Student: The target is a helix-turn-helix transcriptional regulator from Bacillus, with this sequence: MKRFKVKGCRIKQLLHKNYKTQRQIAEDLGYSVTFINDKANFRTALRLDHAQTFAKYLKCNIEDLYEWEEEGD

The starting nanobody, numbered sequentially along its chain, is: EVKLVESGGGLVQPGGSLRLSCAASGSGSNLDNMGWYRQTPGKQRDLVADISRDGRAFYGDSVKGRFTISRDNTKNTVYLQMNSLKPEDTAVYYCYGDNEDGDEYWGQGTQVTVSS

Co-folded model of the target and the binder:
Amino acid sequence: MKRFKVKGCRIKQLLHKNYKTQRQIAEDLGYSVTFINDKANFRTALRLDHAQTFAKYLKCNIEDLYEWEEEGD
Amino acid sequence: EVKLVESGGGLVQPGGSLRLSCAASGSGSNLDNMGWYRQTPGKQRDLVADISRDGRAFYGDSVKGRFTISRDNTKNTVYLQMNSLKPEDTAVYYCYGDNEDGDEYWGQGTQVTVSS
């Protein structure tokens, strides 16, 4: 079984599909706006507990937050 | 306040090319991330492409390999080179930008029509 890599991040488009701004999710969940911007633009990946929180807020599963690729594709 | 102004839209035949430009001006116009979304009537805005200040780009699945995003940080301008255009690319294209302070900016949109 090959390992997986993150090919892309879907957080910004999921925010838009849910009619939310980066400020709104920051306020609703008690995160800083800088933290949201960092994650929405994929400068760093979400820690697993944050990933579950984002997925619930965006009405999706954790795996839906990112675009995945098997190594060697 | 930051203003985003798009240009370069228009009518083009299938298989053709267009280049969109979006200039950011005003206080705070040096945006961390800039990009393009598109919208057809009755549908939500979909990601076309997004690019960071250091040049890291991300594309929507339907445009990968056909569109290229780039930016000129000295002019606070983002570009979208659209090649191999298809009728399904017909939409209003919106420039988008954001910064670390959580400010998000949208342009007024430019129409791209791909038709015979």

Tutor: All structures and effects here come from comparing computed models of the complex, so none of them is a measurement.

Student: What does G102A do in the first round?

Tutor: Gly102, in the binder's CDR3 loop, makes a backbone hydrogen bond to target Arg23. The edit is expected to help. Ala102 gives up that bond and rests against target Gln22, so its methyl group probably fills a little spare room. This becomes the best design so far.

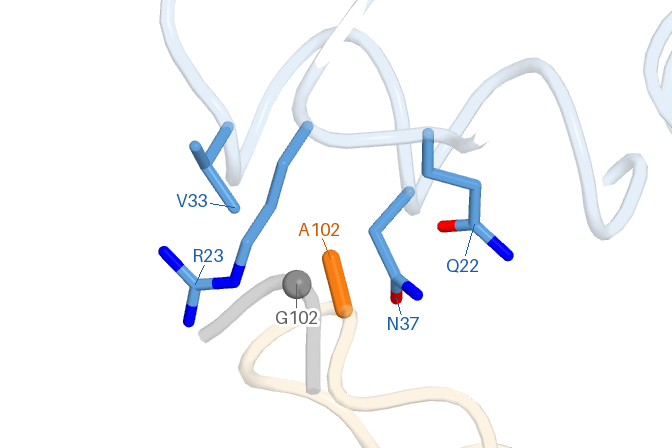
G102A is shown near target Gln22, Arg23 and Val33, with the old residue gray, the new one orange and the target's residues blue. In every panel, a dashed line is a polar contact in that particular model; only those that persist from model to model count as bonds in the text.

Student: What about N33I, in CDR1?

Tutor: In the best design so far, Asn33 hydrogen-bonds to target Asn41. Isoleucine is predicted to destabilize the complex greatly, and is not kept. It still touches Asn41 but cannot hydrogen-bond through its side chain, which suggests that a greasy group suits this polar spot poorly.

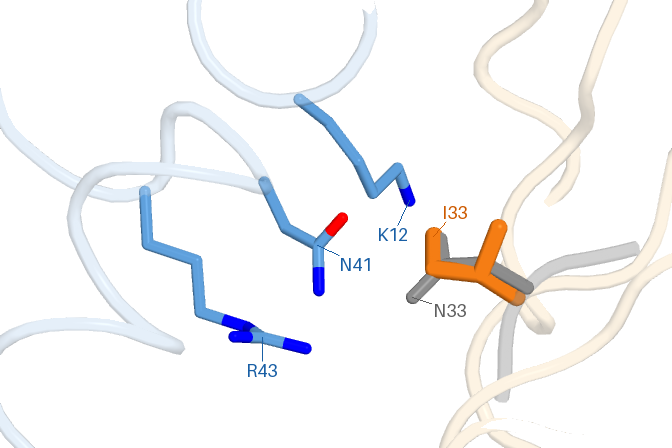
N33I is shown with target Lys12, Asn41 and Arg43.

Student: How does A102W fare?

Tutor: Ala102 lies against target Gln22. With tryptophan, the design is expected to be a much weaker binder, and it no longer has a reliable placement on the target. Space that accepts a methyl group may be too tight for two fused rings. Alanine stays.

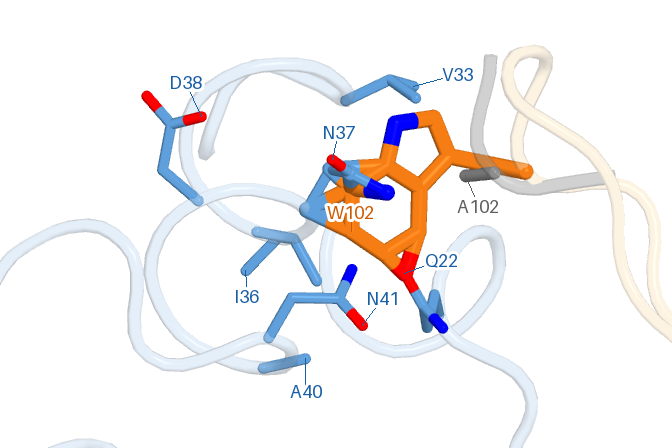
A102W is shown with target residues including Gln22, Val33 and Asn37.

Student: The next round combines D50V and D98P. What happens?

Tutor: Asp50 in CDR2 and Asp98 in CDR3 both form salt bridges with target Lys12, and Asp98 also hydrogen-bonds to target Gln22. The pair is expected to hurt badly and is discarded, with the binding arrangement left uncertain. Stripping both acidic partners from Lys12 is a plausible cause, though proline could also distort the loop. Neither edit can be blamed individually.

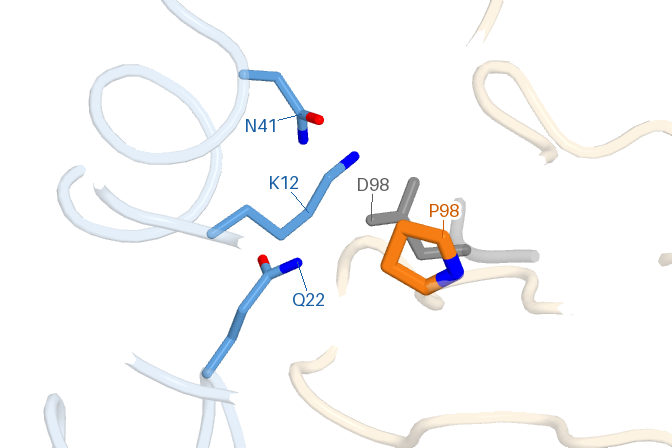
D98P is shown laid onto the earlier design's pose, with target Lys12, Gln22 and Asn41.

Student: And F58W, in CDR2?

Tutor: Phe58 sits against target Gly8. Predicted stability hardly changes, so phenylalanine remains. Trp58 leans on target Phe42 instead, apparently trading one contact for another of similar worth.

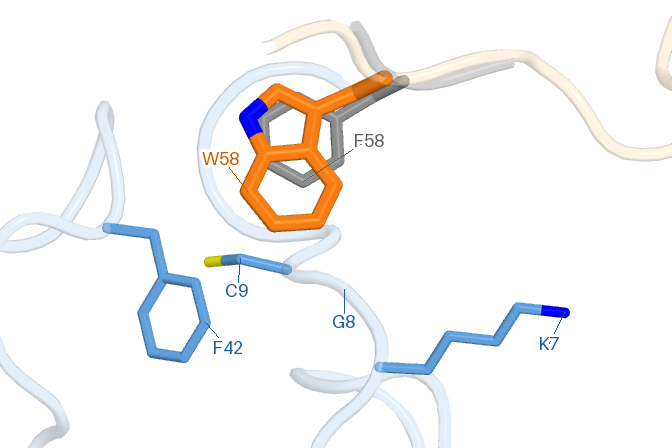
F58W is shown with target Gly8, Cys9 and Phe42.

Student: What comes of D103N?

Tutor: Asp103, in CDR3, forms a salt bridge with target Arg23. Its amide counterpart is expected neither to help nor to hurt, and is not adopted. Asn103 still hydrogen-bonds to Arg23, so a neutral polar partner seems sufficient here.

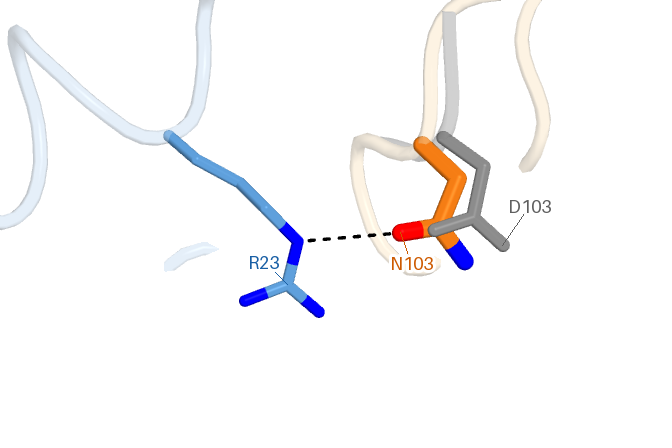
D103N is shown beside target Arg23.

Student: Does R53S change anything?

Tutor: Arg53, in CDR2, has no consistent contact with the target. The variant is expected to bind about equally well, and arginine stays. Serine makes no lasting contact either, which fits a position outside the interface.

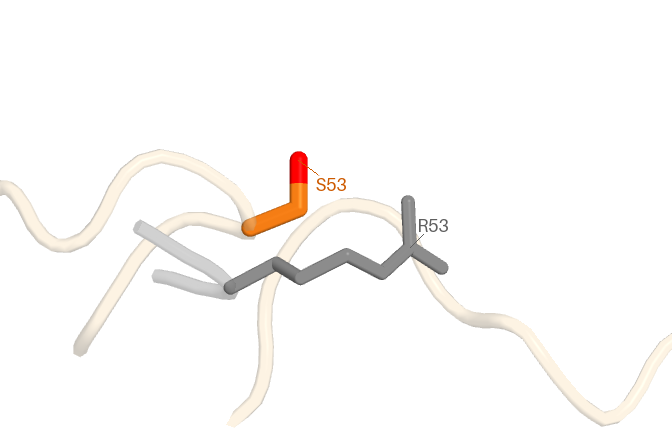
R53S is shown with no target residue close enough to draw.

Student: What is the effect of E104H?

Tutor: Glu104, in CDR3, hydrogen-bonds to target His16 and the backbone of target Gln22, while lying along Thr21 and Gln22. Histidine is predicted to destabilize the complex severely and is dropped. No dependable binding geometry emerges. A ring probably cannot reproduce the reach and bonding of glutamate's two oxygens.

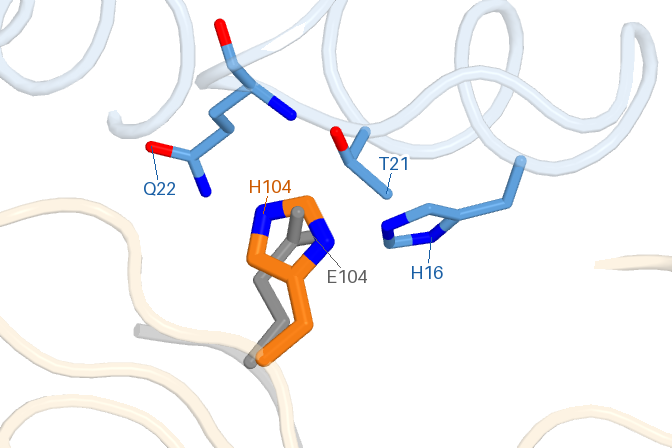
E104H is shown laid onto the earlier design's pose, with target His16, Thr21 and Gln22.

Student: How about N33F?

Tutor: This replaces the asparagine that hydrogen-bonds to target Asn41. A far weaker binder is expected, so the edit is left behind. The models give no trustworthy complex, but added bulk and a lost polar group are both plausible reasons.

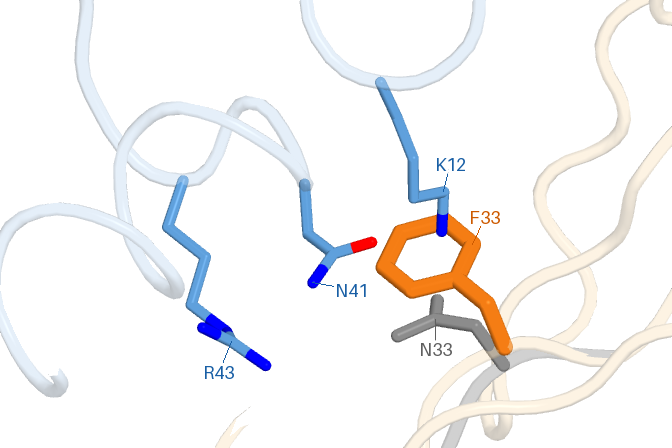
N33F is shown laid onto the earlier design's pose, with target Lys12, Asn41 and Arg43.

Student: What if the edit is E104K?

Tutor: Glutamate's links to target His16, Thr21 and Gln22 are again at stake. Reversing the charge is expected to hurt greatly, and leaves the nanobody's position unresolved. Lysine has length but cannot accept hydrogen bonds, and may sit poorly near the target's basic residues. Glu104 stays.

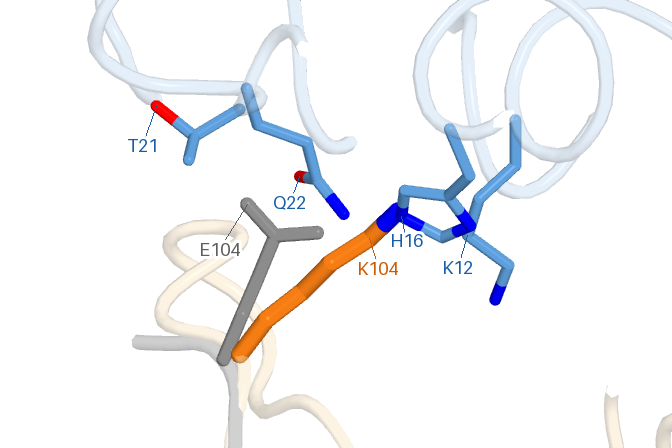
E104K is shown laid onto the earlier design's pose, with target Lys12, His16, Thr21 and Gln22.

Student: How do Y96Q and D98V do together?

Tutor: Tyr96, in CDR3, presses against target Lys12 and His16 and hydrogen-bonds to the latter. Asp98 pairs with Lys12 and bonds to target Gln22. Together the edits are predicted to destabilize the complex heavily, with no convincing docking, and neither is kept. Losing an aromatic surface and a charge around the same lysine could explain it, but their shares cannot be separated.

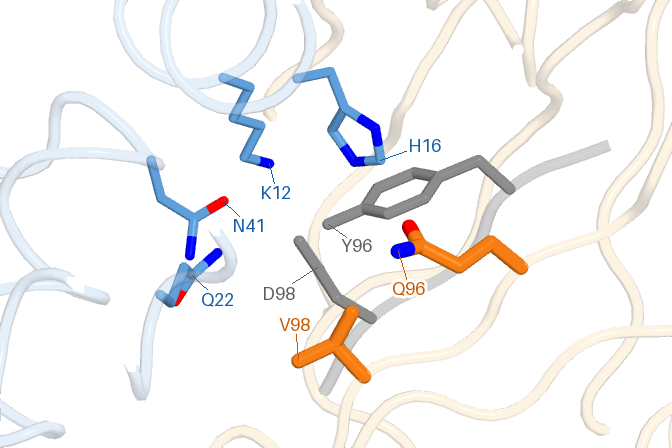
Y96Q and D98V are shown with target Lys12, His16, Gln22 and Asn41.

Student: And D101V with E104Y?

Tutor: Asp101, in CDR3, reaches target Arg23 through a backbone hydrogen bond, while Glu104 holds target His16, Thr21 and Gln22. This variant is expected to be a much weaker binder and is set aside. Its placement is uncertain too. Given the earlier rounds, losing Glu104 may be enough, so we learn little about Val101.

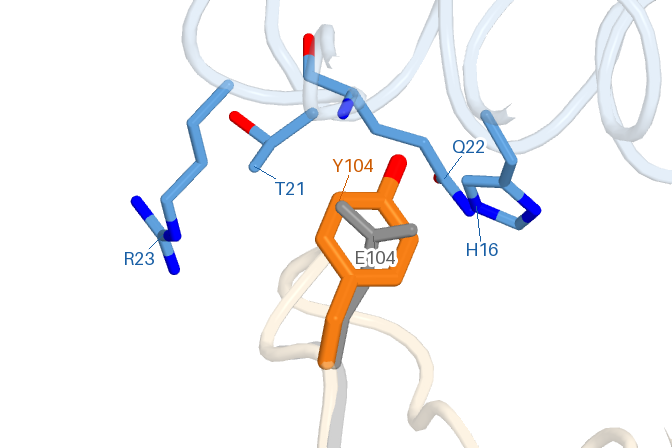
E104Y is shown laid onto the earlier design's pose, with target His16, Thr21, Gln22 and Arg23.

Student: What does N33D do?

Tutor: It puts an acid of nearly the same shape in place of the amide bonded to target Asn41. That is expected to hurt substantially, so it is not retained. Asp33 forms a salt bridge with target Lys12, but binder Asp50 loses its own, and the Asn41 bond disappears. With Asp98 also there, a third acid may simply compete for one lysine.

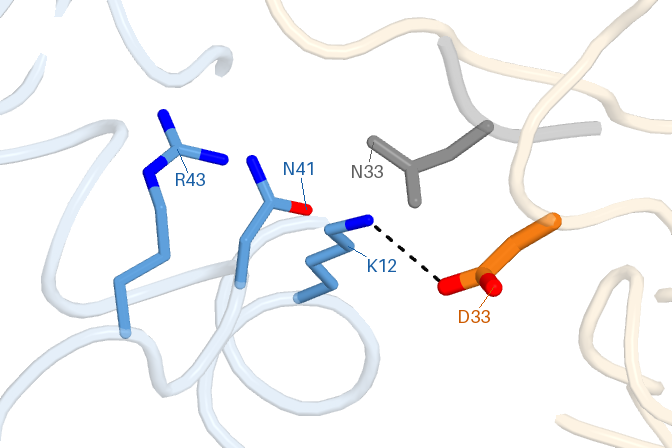
N33D is shown with target Lys12, Asn41 and Arg43.

Student: Where does N33L lead?

Tutor: The starting point is again Asn33 and its hydrogen bond to target Asn41. The prediction is a strongly destabilized complex without a well-defined arrangement, so asparagine remains. Leucine is close to it in size, which suggests that polarity matters as well as bulk.

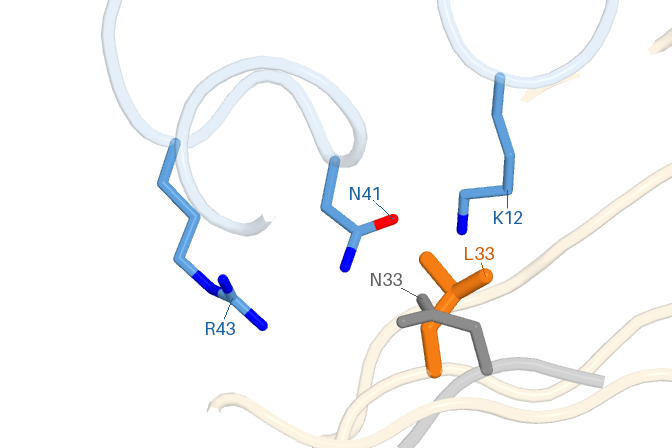
N33L is shown with target Lys12, Asn41 and Arg43.

Student: And N33S?

Tutor: Serine replaces that same partner of target Asn41. This design is expected to be a stronger binder and becomes the best design so far. Ser33 hydrogen-bonds to both Asn41 and target Lys12, while binder Asp98 regains bonds to target Asn37 and Asn41. A small, uncharged hydroxyl seems to join this network without crowding it or competing with the acids.

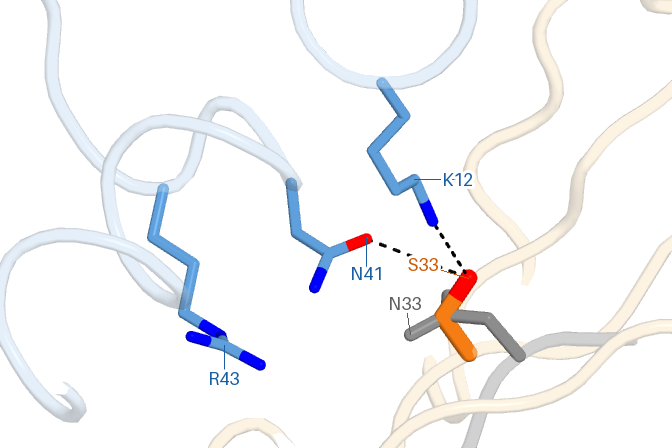
N33S is shown with target Lys12, Asn41 and Arg43.

Student: With Ser33 in place, what does E104A do?

Tutor: Glu104 still bonds to target His16 and the Gln22 backbone, and touches Thr21. Trimming it to alanine is predicted to destabilize the complex sharply, and glutamate is retained. No clear binding mode survives. Since alanine adds neither bulk nor positive charge, the loss of glutamate's own interactions is the likeliest thread through the results at this position.

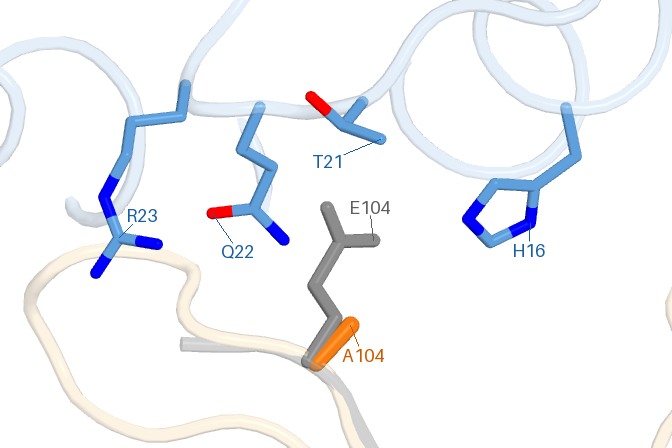
E104A is shown laid onto the earlier design's pose, with target His16, Thr21, Gln22 and Arg23.

Student: What about F58L with N99H?

Tutor: Phe58 now touches target Gly8 and Phe42, and Asn99 in CDR3 makes a backbone hydrogen bond to target Asn37. The combination is expected to hurt considerably and is not carried forward. His99 preserves the backbone bond, but Leu58 touches only Gly8, and binder Arg56 loses its bond to the Phe42 backbone. A looser hold on Phe42 may be responsible, although histidine's part cannot be excluded.

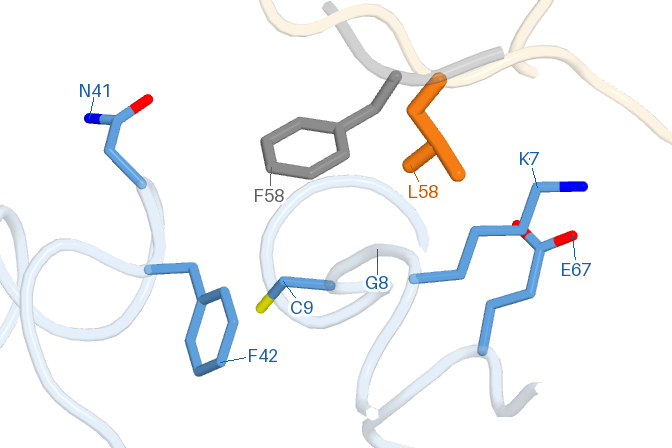
F58L is shown with target residues including Gly8, Asn41 and Phe42.

Student: How does F58W fare alongside A102S?

Tutor: Phe58 contacts target Gly8 and Phe42, and Ala102 now rests on target Val33. The pair is predicted to stabilize the complex, and both edits are kept. Trp58 spreads across target Gly8, Cys9, Asn41 and Phe42. Ser102 touches target Gln22 and Val33, hydrogen-bonding to Gln22 and the Val33 backbone. Broader aromatic coverage and a small polar group could both contribute. F58W alone made little difference in an earlier design, but A102S never appears alone, so the credit stays with the pair.

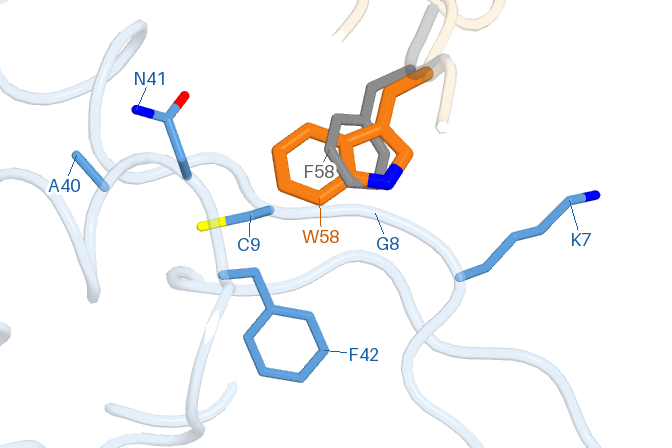
F58W is shown with target residues including Gly8, Cys9, Asn41 and Phe42.

Student: Which design is best overall?

Tutor: The one carrying N33S, F58W and serine in place of the original Gly102. It is expected to be a much stronger binder than the start, and its interface is predicted with confidence.

Its sequence is: EVKLVESGGGLVQPGGSLRLSCAASGSGSNLDSMGWYRQTPGKQRDLVADISRDGRAWYGDSVKGRFTISRDNTKNTVYLQMNSLKPEDTAVYYCYGDNEDSDEYWGQGTQVTVSS

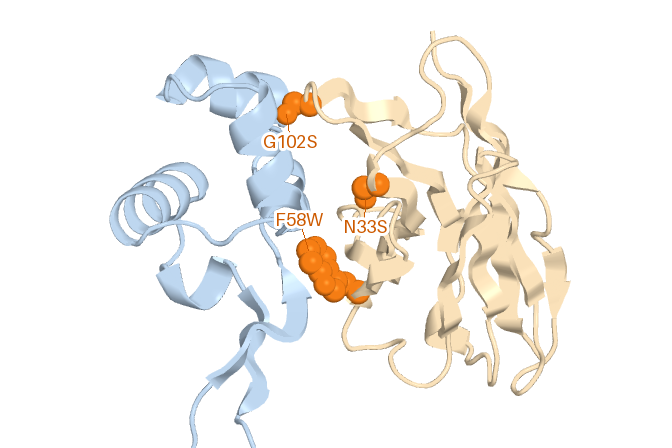
The whole final complex is shown with the target pale blue, the binder pale orange and the side chains that differ from the start as orange spheres.

Student: So what does this target want from a binder?

Tutor: The predictions favor a polar network around target Lys12, Gln22 and Asn41. Binder Asp50 and Asp98 supply the negative charge and Tyr96 an aromatic surface, though these were changed only in pairs. Position 33 does best with a small, neutral hydrogen-bonding side chain, serine. Glu104, facing target His16, Thr21 and Gln22, tolerates none of the replacements tried.

They also favor an aromatic ring at binder position 58, over target Gly8 and Phe42, and a small residue at 102, near target Gln22 and Val33. Position 103 accepts an acid or an amide opposite target Arg23, and position 53 seems to matter little. The changes to avoid are hydrophobic side chains or an extra acid at 33, a bulky ring at 102, loss of Glu104, and removal of both acidic partners of target Lys12.